# A minibinder against an antibiotic biosynthesis monooxygenase family protein

The surface this binder covers is a short helix rich in nonpolar residues, the loops on either side of it, and the beginning of a second helix. It belongs to the target, an antibiotic biosynthesis monooxygenase family protein from Alphaproteobacteria. All structures and changes in binding described here come from computation, not from experiment.

Target sequence: MRLLSRNMNAYRLQEREMTASKQSIFRVDKFSVPAGSRDPFLAKIRETHALLDGAEGCLQNIVLEQKDGTSRYNVVTIVEWRDAEAYERAKQAAQVRHAAGGFDPKAMFATLDIEADLGNYQLL

Starting binder, 81 residues: MEDIEKMSLAELVEEIFRLLKEHDIKYEKVPPEEQEGDEDQDRITHNLRKGEVYPFIKDKSKSVEENARALLESIREIIAQ

Modelled complex:
């Protein structure tokens, strides 16, 4: 009984983390990536998204490749931030890293012929 | 150099970004409202030279890799001026 009670508290915390809250901000980026651009683009995506796994307020970090369907976007990334404050901190940190490292996402999309649809979403 | 012809797309991208950073150059797509005709025209801006602007026109008949190679050549020519 007492061991189950402690386990139920941990279980409830895991369920809350797996269930998106109304305060969460979902950054959803959709990309149309030509076949020839796939490898260099995915390498950059893996590099930039690896930094998010330990970021404060990052609840989920998901990179998807289209399996089927009619969408013109064949790569989608989804990052859930705990709230708008966490999202804004992460956004500013990324801007600083890009400036310091000389990485310009617009130049990459132009060089690789990638169309990007970038957006933030919240639960209804 | 002749080694550009042997570079993979990944190598071309890395070298392009290195030069863009080293020489404070921007490469960006021209907004659709500023494009003339149906050309896929982009813009190379050398910020350290009072914002000198050079057009770069992608060849729609060529691959992403071939256009990236042409872009790297254009950037090197701009830097060599």
């Amino acid at each position: 009984m007492r061991l189950l009670s402690r386990n139920m508290n941990a279980y409830r915390l895991q369920e809350r983390e797996m269930t998106a809250s109304k305060q969460s901000i979902f950054r959803v980026d959709k990309f149309s990536v030509p076949a020839g651009s796939r490898d260099p683009f995915l390498a950059k995506i893996r590099e930039t998204h690896a930094l998010l796994d330990g970021a404060e307020g990052c609840l989920q970090n998901i990179v998807l490749e289209q399996k089927d369907g009619t969408s013109r976007y064949n790569v989608v990334t989804i990052v859930e931030w705990r709230d708008a404050e966490a999202y804004e901190r992460a956004k500013q940190a990324a801007q600083v890293r890009h400036a310091a490292g000389g990485f310009d996402p617009k130049a990459m999309f132009a060089t690789l012929d990638i169309e990007a649809d970038l957006g933030n979403y919240q639960l209804l | 150099m002749e080694d550009i012809e042997k570079m993979s797309l990944a190598e071309l991208v890395e070298e392009i970004f290195r030069l863009l950073k080293e020489h404070d150059i921007k490469y960006e797509k021209v907004p659709p409202e500023e494009q003339e005709g149906d050309e896929d025209q982009d813009r190379i801006t050398h910020n350290l030279r009072k914002g000198e602007v050079y057009p770069f026109i992608k060849d729609k008949s060529k691959s992403v890799e071939e256009n990236a190679r042409a872009l790297l050549e254009s950037i090197r020519e701009i830097i060599a001026q």

Each round makes one or more replacements in the best binder so far, called the reference, and is judged against it.

## The binder's helices and loops

Round 1 makes F17E in the binder's first helix, where the phenylalanine rests against target F103, A107 and M108. Predicted binding is essentially unchanged, and F17 stays. The glutamate gives up those nonpolar contacts and forms a salt bridge with target K44, which may make up for them.

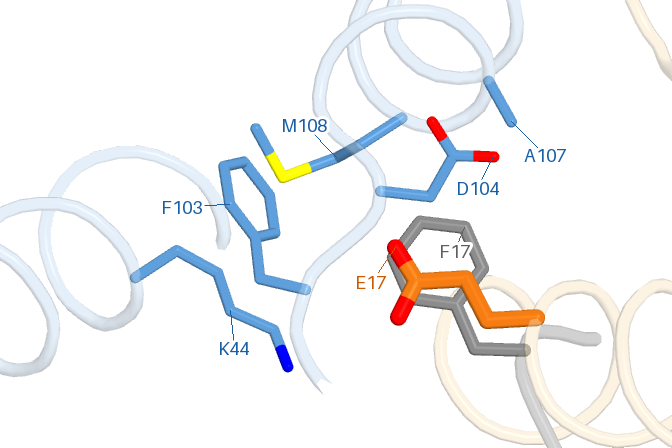
F17E near target K44, F103, A107 and M108, with the old side chain gray, the new one orange and target residues blue. Only one of the repeated predictions is pictured each time, with dashes for its possible hydrogen bonds; the text goes by what most predictions agree on, which may be fewer bonds.

Round 2 tries V64A in the second helix, where the valine sits against target P34, L112 and D113. Predicted binding is greatly reduced. Alanine only grazes target S37, T111, L112 and D113, so a lone methyl group is probably too small to fill this space.

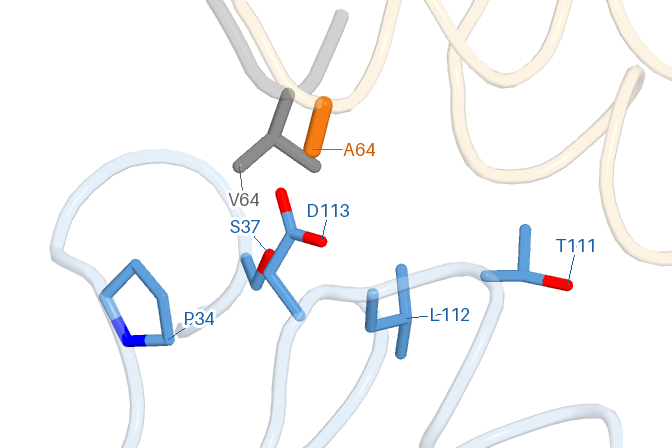
V64A among target P34, S37, T111, L112 and D113.

Round 3 brings D40R to a binder loop, at an aspartate with no lasting target contact. Predicted binding is improved, and this design becomes the reference. The arginine forms a salt bridge with target D113 and a hydrogen bond to the A110 backbone. Binder K29 also gains contact with target F109, and binder K58 a hydrogen bond to the T111 backbone. A long, positive side chain plausibly suits a site offering a carboxylate and backbone oxygens.

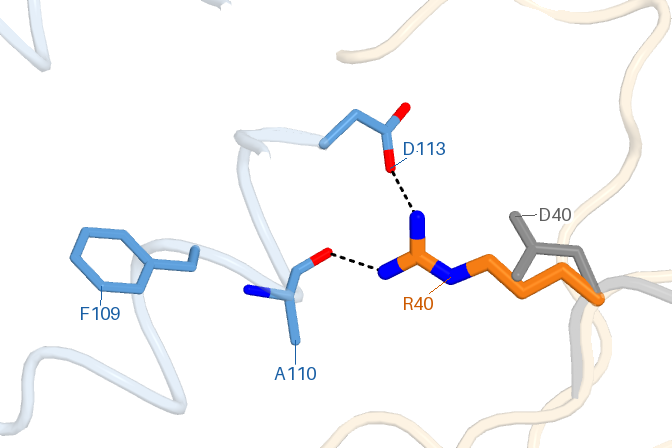
D40R beside target F109, A110 and D113.

Round 4 combines E2K/F17L/K21F. Binder E2 has no consistent partner, F17 lies on target F103, A107 and M108, and K21 touches target G101. The combination improves predicted binding, and all three replacements enter the reference. K2 remains out of contact, L17 keeps the phenylalanine's partners, and F21 lies against target G102, while binder K29 leaves F109. A ring may fit well over the backbone that glycine leaves exposed, but no single replacement can be credited.

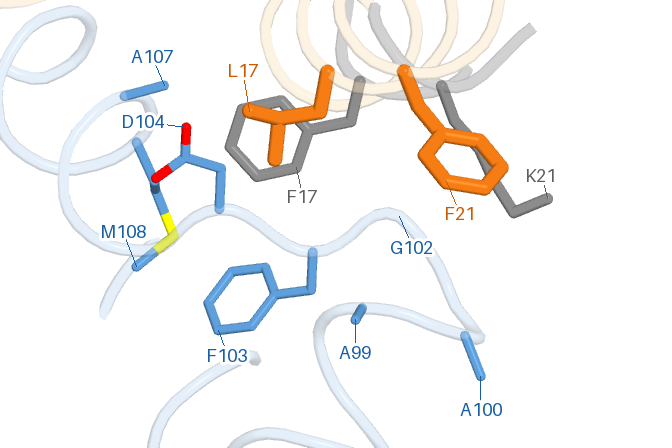
F17L and K21F along target A100, G102, F103, A107 and M108.

Round 5 tests L17F/R40D/K58R. Binder L17 contacts target F103, A107 and M108, while R40 and K58 each pair with target D113 and hydrogen-bond to the nearby backbone. Predicted binding is sharply reduced. F17 retains the leucine's partners, but D40 puts a negative charge near D113, and R58 keeps the hydrogen bonds without the salt bridge. Although binder K29 now pairs with D113, the charge reversal is a likely contributor, consistent with round 3.

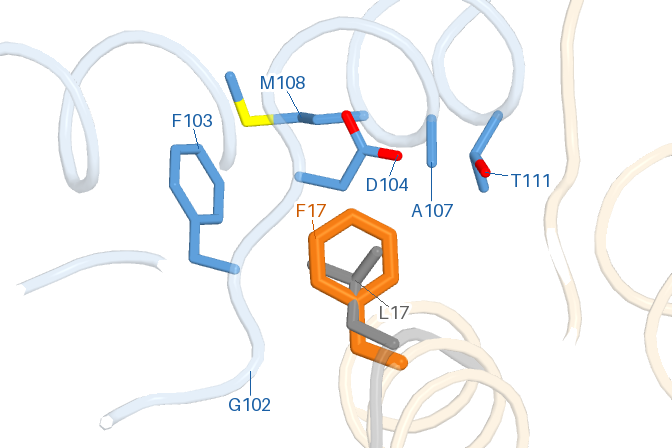
L17F facing target F103, A107 and M108.

Round 6 makes V64I, at a valine that now contacts target L112 and D113. No real change in predicted binding follows, so valine stays. Isoleucine keeps both partners and also reaches target P34. Set beside alanine, this suggests that valine already supplies enough nonpolar bulk.

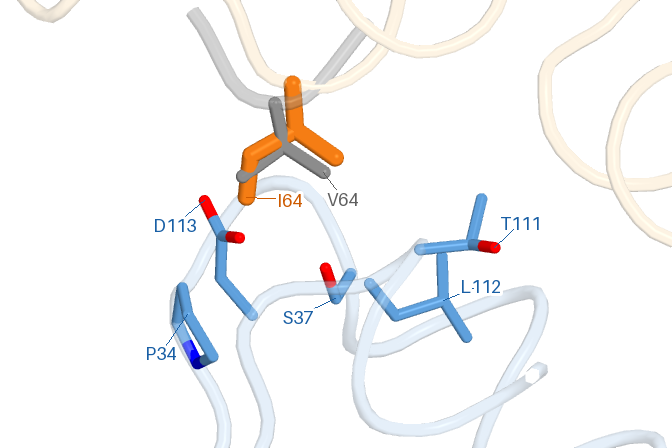
V64I next to target P34, L112 and D113.

## The first strand and its surroundings

Round 7 introduces A10Q/K29Y/L71Q. Binder A10 and L71 lightly brush target P40 and T111, respectively. K29, on the first strand, lies against target A110, hydrogen-bonds to the I114 backbone and pairs with E115. Predicted binding is heavily reduced. The variant cannot be placed reliably on the target, so its contacts are unknown. Losing the lysine's charge could matter, as could putting glutamine where leucine may support the binder's core.

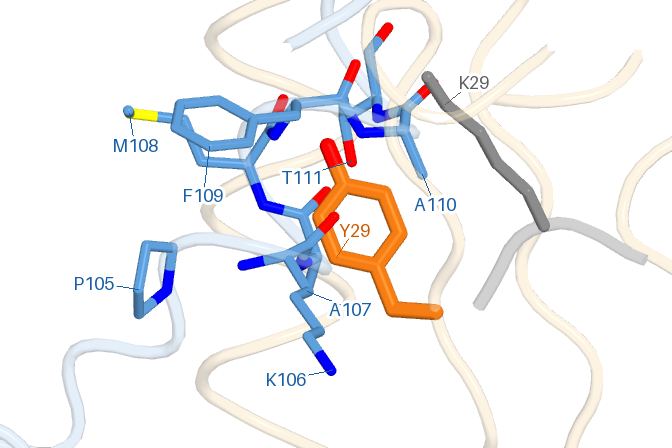
K29Y near target F109, A110 and T111, with the variant overlaid on the earlier design's pose.

Round 8 joins F21L/K58Y/A68K. Binder F21 covers target G102, K58 bonds to the A110 and T111 backbone and pairs with D113, and A68 just reaches T111. The result is greatly reduced predicted binding. No dependable arrangement of the complex emerges. Tyrosine removes a positive charge and lysine may crowd the alanine's space, but the effects cannot be separated.

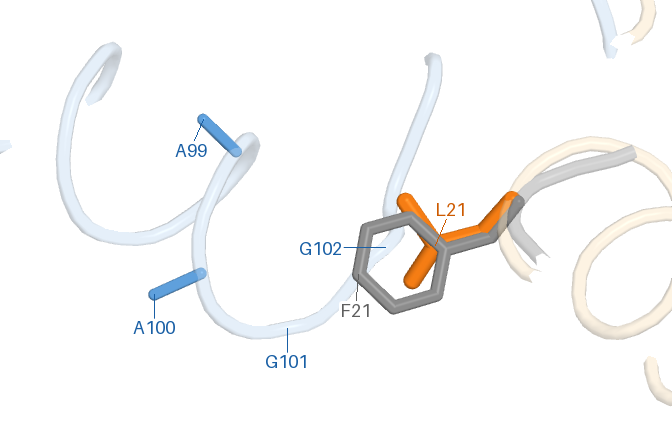
F21L by target A99 to G102, with the variant superimposed on the earlier design's pose.

Round 9 makes K58A alone, at the lysine linked to target A110, T111 and D113. Predicted binding is again much reduced. The binder shifts on the target, leaving A58 in faint contact with target A99. Binder L17 loses M108, and K29 loses A110 and I114. The side chain at 58 therefore seems to help position the whole binder.

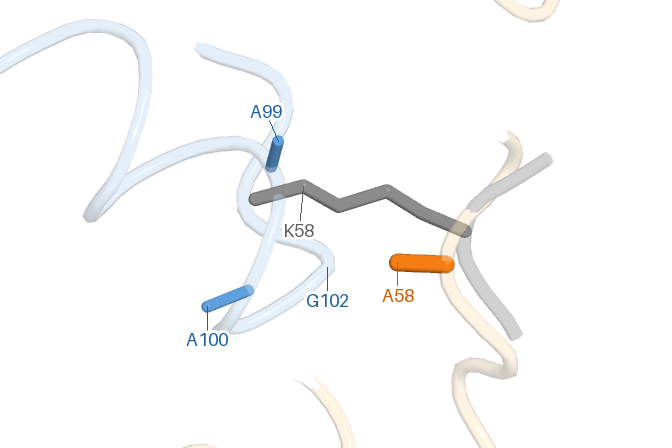
K58A near target A99, A100 and G102, with the old binder overlaid on the new pose.

Round 10 tries K29R, where the lysine meets target A110, the I114 backbone and E115. This leaves predicted binding about the same, and lysine is retained. Arginine keeps A110 and I114 but trades the E115 salt bridge for a hydrogen bond to the target's F109 backbone, apparently an even exchange.

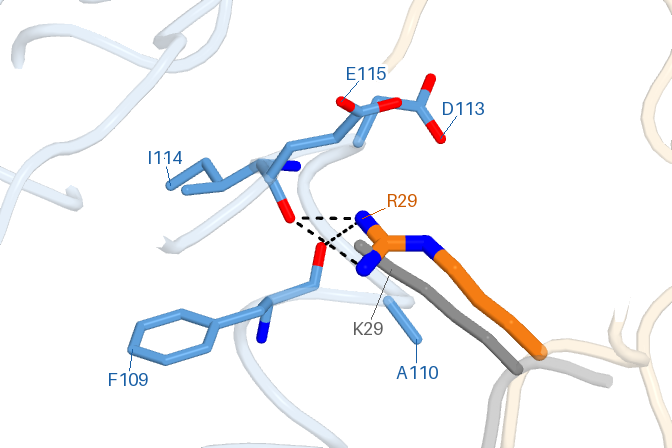
R29 in place of K29, beside target F109, A110, I114 and E115.

## The face of the first helix

Round 11 makes V13T, at a valine resting on target L112. Predicted binding is effectively unchanged, and V13 remains. Threonine makes only glancing contact with target M108, T111 and L112. Its similar size and branched shape may explain why it is tolerated.

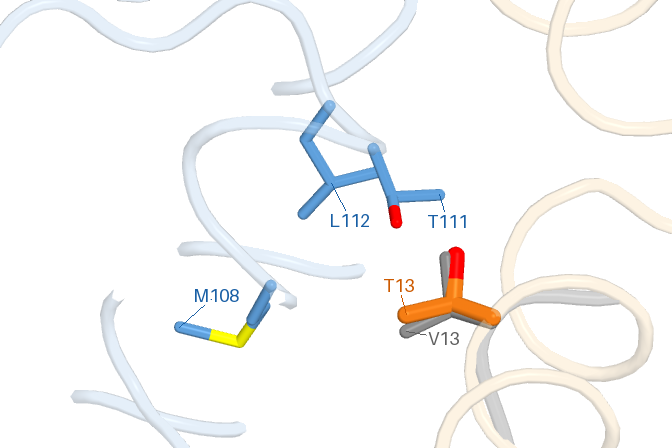
V13T opposite target M108, T111 and L112.

Round 12 tests L20F, where the leucine hardly reaches target A107. Predicted binding is reduced. The phenylalanine sits more fully against A107, so the contacts do not explain the loss. The ring might be awkward for the binder's own fold to accommodate.

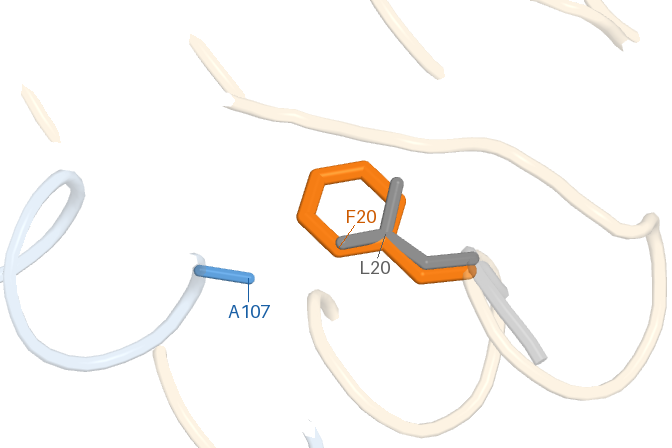
L20F beside target A107.

Round 13 makes L17V, at the leucine spanning target F103, A107 and M108. The replacement reduces predicted binding. Valine holds only F103, and although binder V13 picks up M108, binder Y27 loses T111. Valine is probably too short here, with no salt bridge like glutamate's to compensate, and it is also less favorable in a helix.

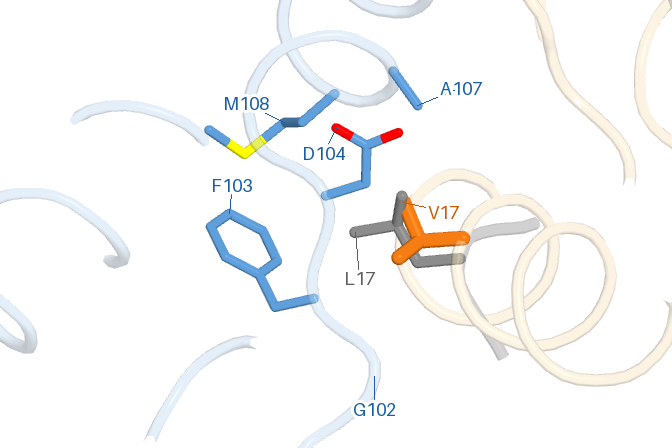
L17V facing target F103, A107 and M108.

## Around target A107 to D113

Round 14 combines D42G/K58Y/V64W. Binder D42 skims target A110, K58 makes its polar links to A110, T111 and D113, and V64 contacts L112 and D113. Predicted binding is greatly reduced. The binder's placement is too uncertain to read contacts from. Tryptophan may be too large, glycine may loosen the second strand, and tyrosine lacks the lysine's charge.

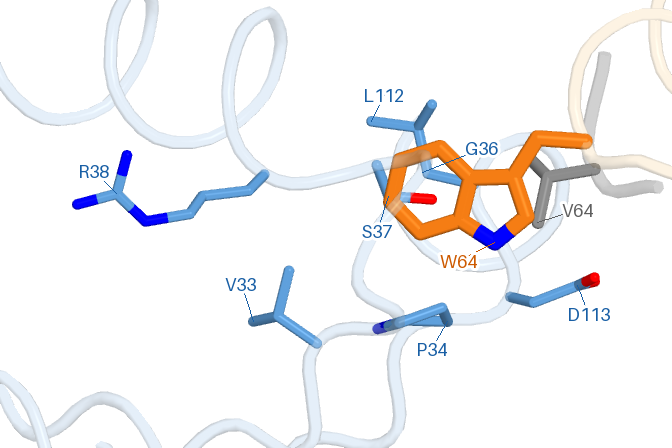
V64W near target P34, S37, L112 and D113, with the variant overlaid on the earlier design's pose.

Round 15 brings I16M/K58H/V64T. Binder I16 lightly touches target T111, K58 engages A110, T111 and D113, and V64 lies on L112 and D113. Together they reduce predicted binding. M16 settles against T111, but H58 only brushes A110 and T64 keeps just L112. Binder L17 loses A107 and M108, while binder E14 gains a salt bridge with target K44. Looser packing overall is a possible cause.

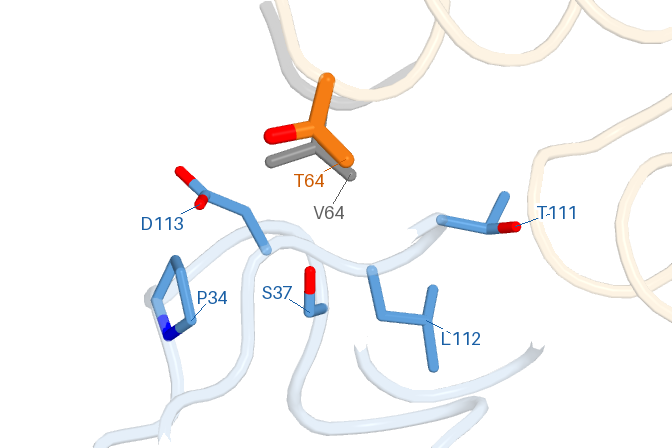
V64T among target P34, T111, L112 and D113.

Round 16 isolates K58H, at the lysine bonded to target A110, T111 and D113. Predicted binding is practically unchanged, and lysine stays. Histidine lies against D113 without the salt bridge or backbone hydrogen bonds, and binder V64 loses its D113 contact. Those bonds thus appear dispensable if the side chain still fits against D113, which alanine does not. The loss in round 15 probably involves its other replacements.

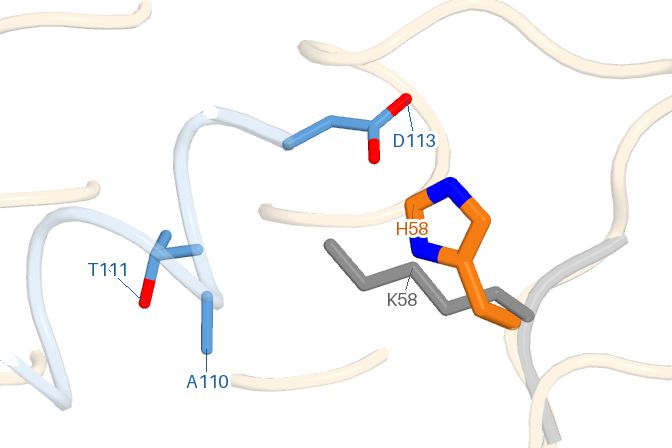
K58H beside target A110, T111 and D113.

Round 17 tries L9Y/L17P/L20F. Binder L9 rests on target P40 and L112, L17 on F103, A107 and M108, and L20 only just meets A107. A large reduction in predicted binding follows. Y9 exchanges P40 for S37, P17 keeps the leucine's partners, and F20 presses on A107. Binder I16, F21 and K58 gain packing contacts, but Y27 loses target T111 and K29 loses A110 and I114. Proline may distort the helix, and L20F is already unfavorable alone.

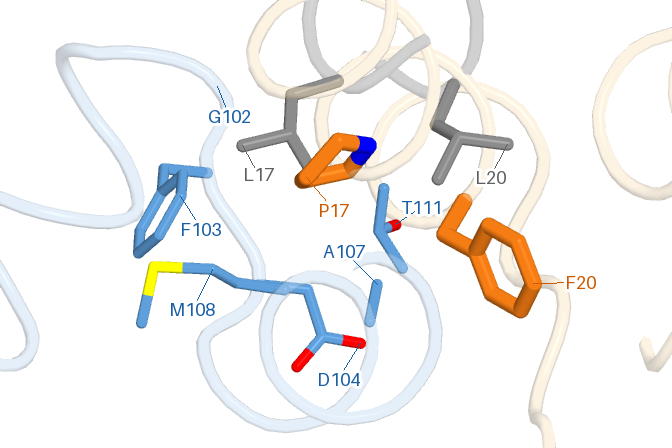
L17P and L20F along target F103, A107, M108 and T111.

Round 18 makes K29G/D42E/A68R. Binder K29 meets target A110, I114 and E115, while D42 and A68 are marginal neighbors of A110 and T111, respectively. Predicted binding is severely reduced. No trustworthy model of the complex results. Glycine removes the lysine's side-chain interactions and arginine may crowd the interface, though neither is tested alone.

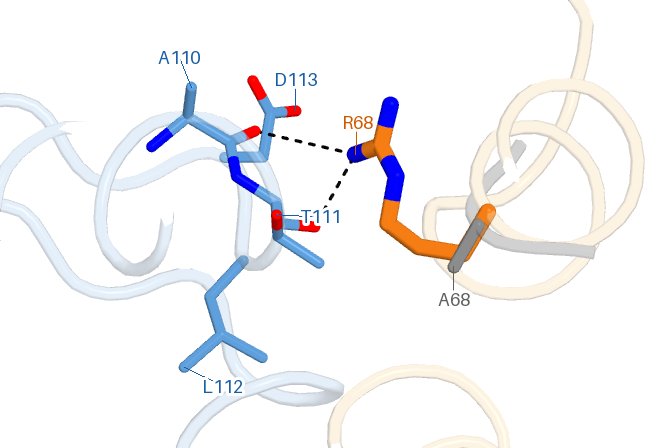
A68R near target A110 to D113.

## What this target wants from a binder

The best design is the reference from round 4, carrying E2K/F17L/K21F/D40R. Its predicted binding is greatly improved over the start, and its interface is modelled with confidence.

Final binder: MKDIEKMSLAELVEEILRLLFEHDIKYEKVPPEEQEGDERQDRITHNLRKGEVYPFIKDKSKSVEENARALLESIREIIAQ

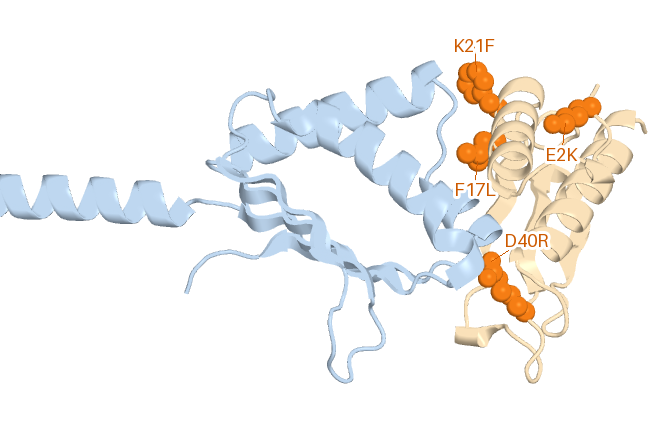
The whole final complex, with the target pale blue, the binder pale orange and side chains that differ from the start as orange spheres.

The predictions favor medium-sized nonpolar side chains along the target's exposed helix. Binder L9, V13 and V64 gather around target L112, and L17 spans F103, A107 and M108. Valine or isoleucine serves at 64, threonine is tolerated at 13, and glutamate at 17 matches the starting phenylalanine while pairing with target K44. Binder Y27 covers target A110 and T111, and F21 covers G102, though its separate value is untested.

Around target D113, E115 and the neighboring backbone, the predictions favor long, positive side chains. Arginine at binder position 40 is the one replacement shown to improve predicted binding alone. Lysine or arginine serves at 29, and lysine at 58, where histidine is also accepted.

The predictions argue against alanine at binder 58 or 64, valine at 17, phenylalanine at 20 and aspartate at 40. Proline in the first helix, glycine in the strands, tyrosine at 58 and large residues at 64 or 68 also call for caution, although they appear only in combinations.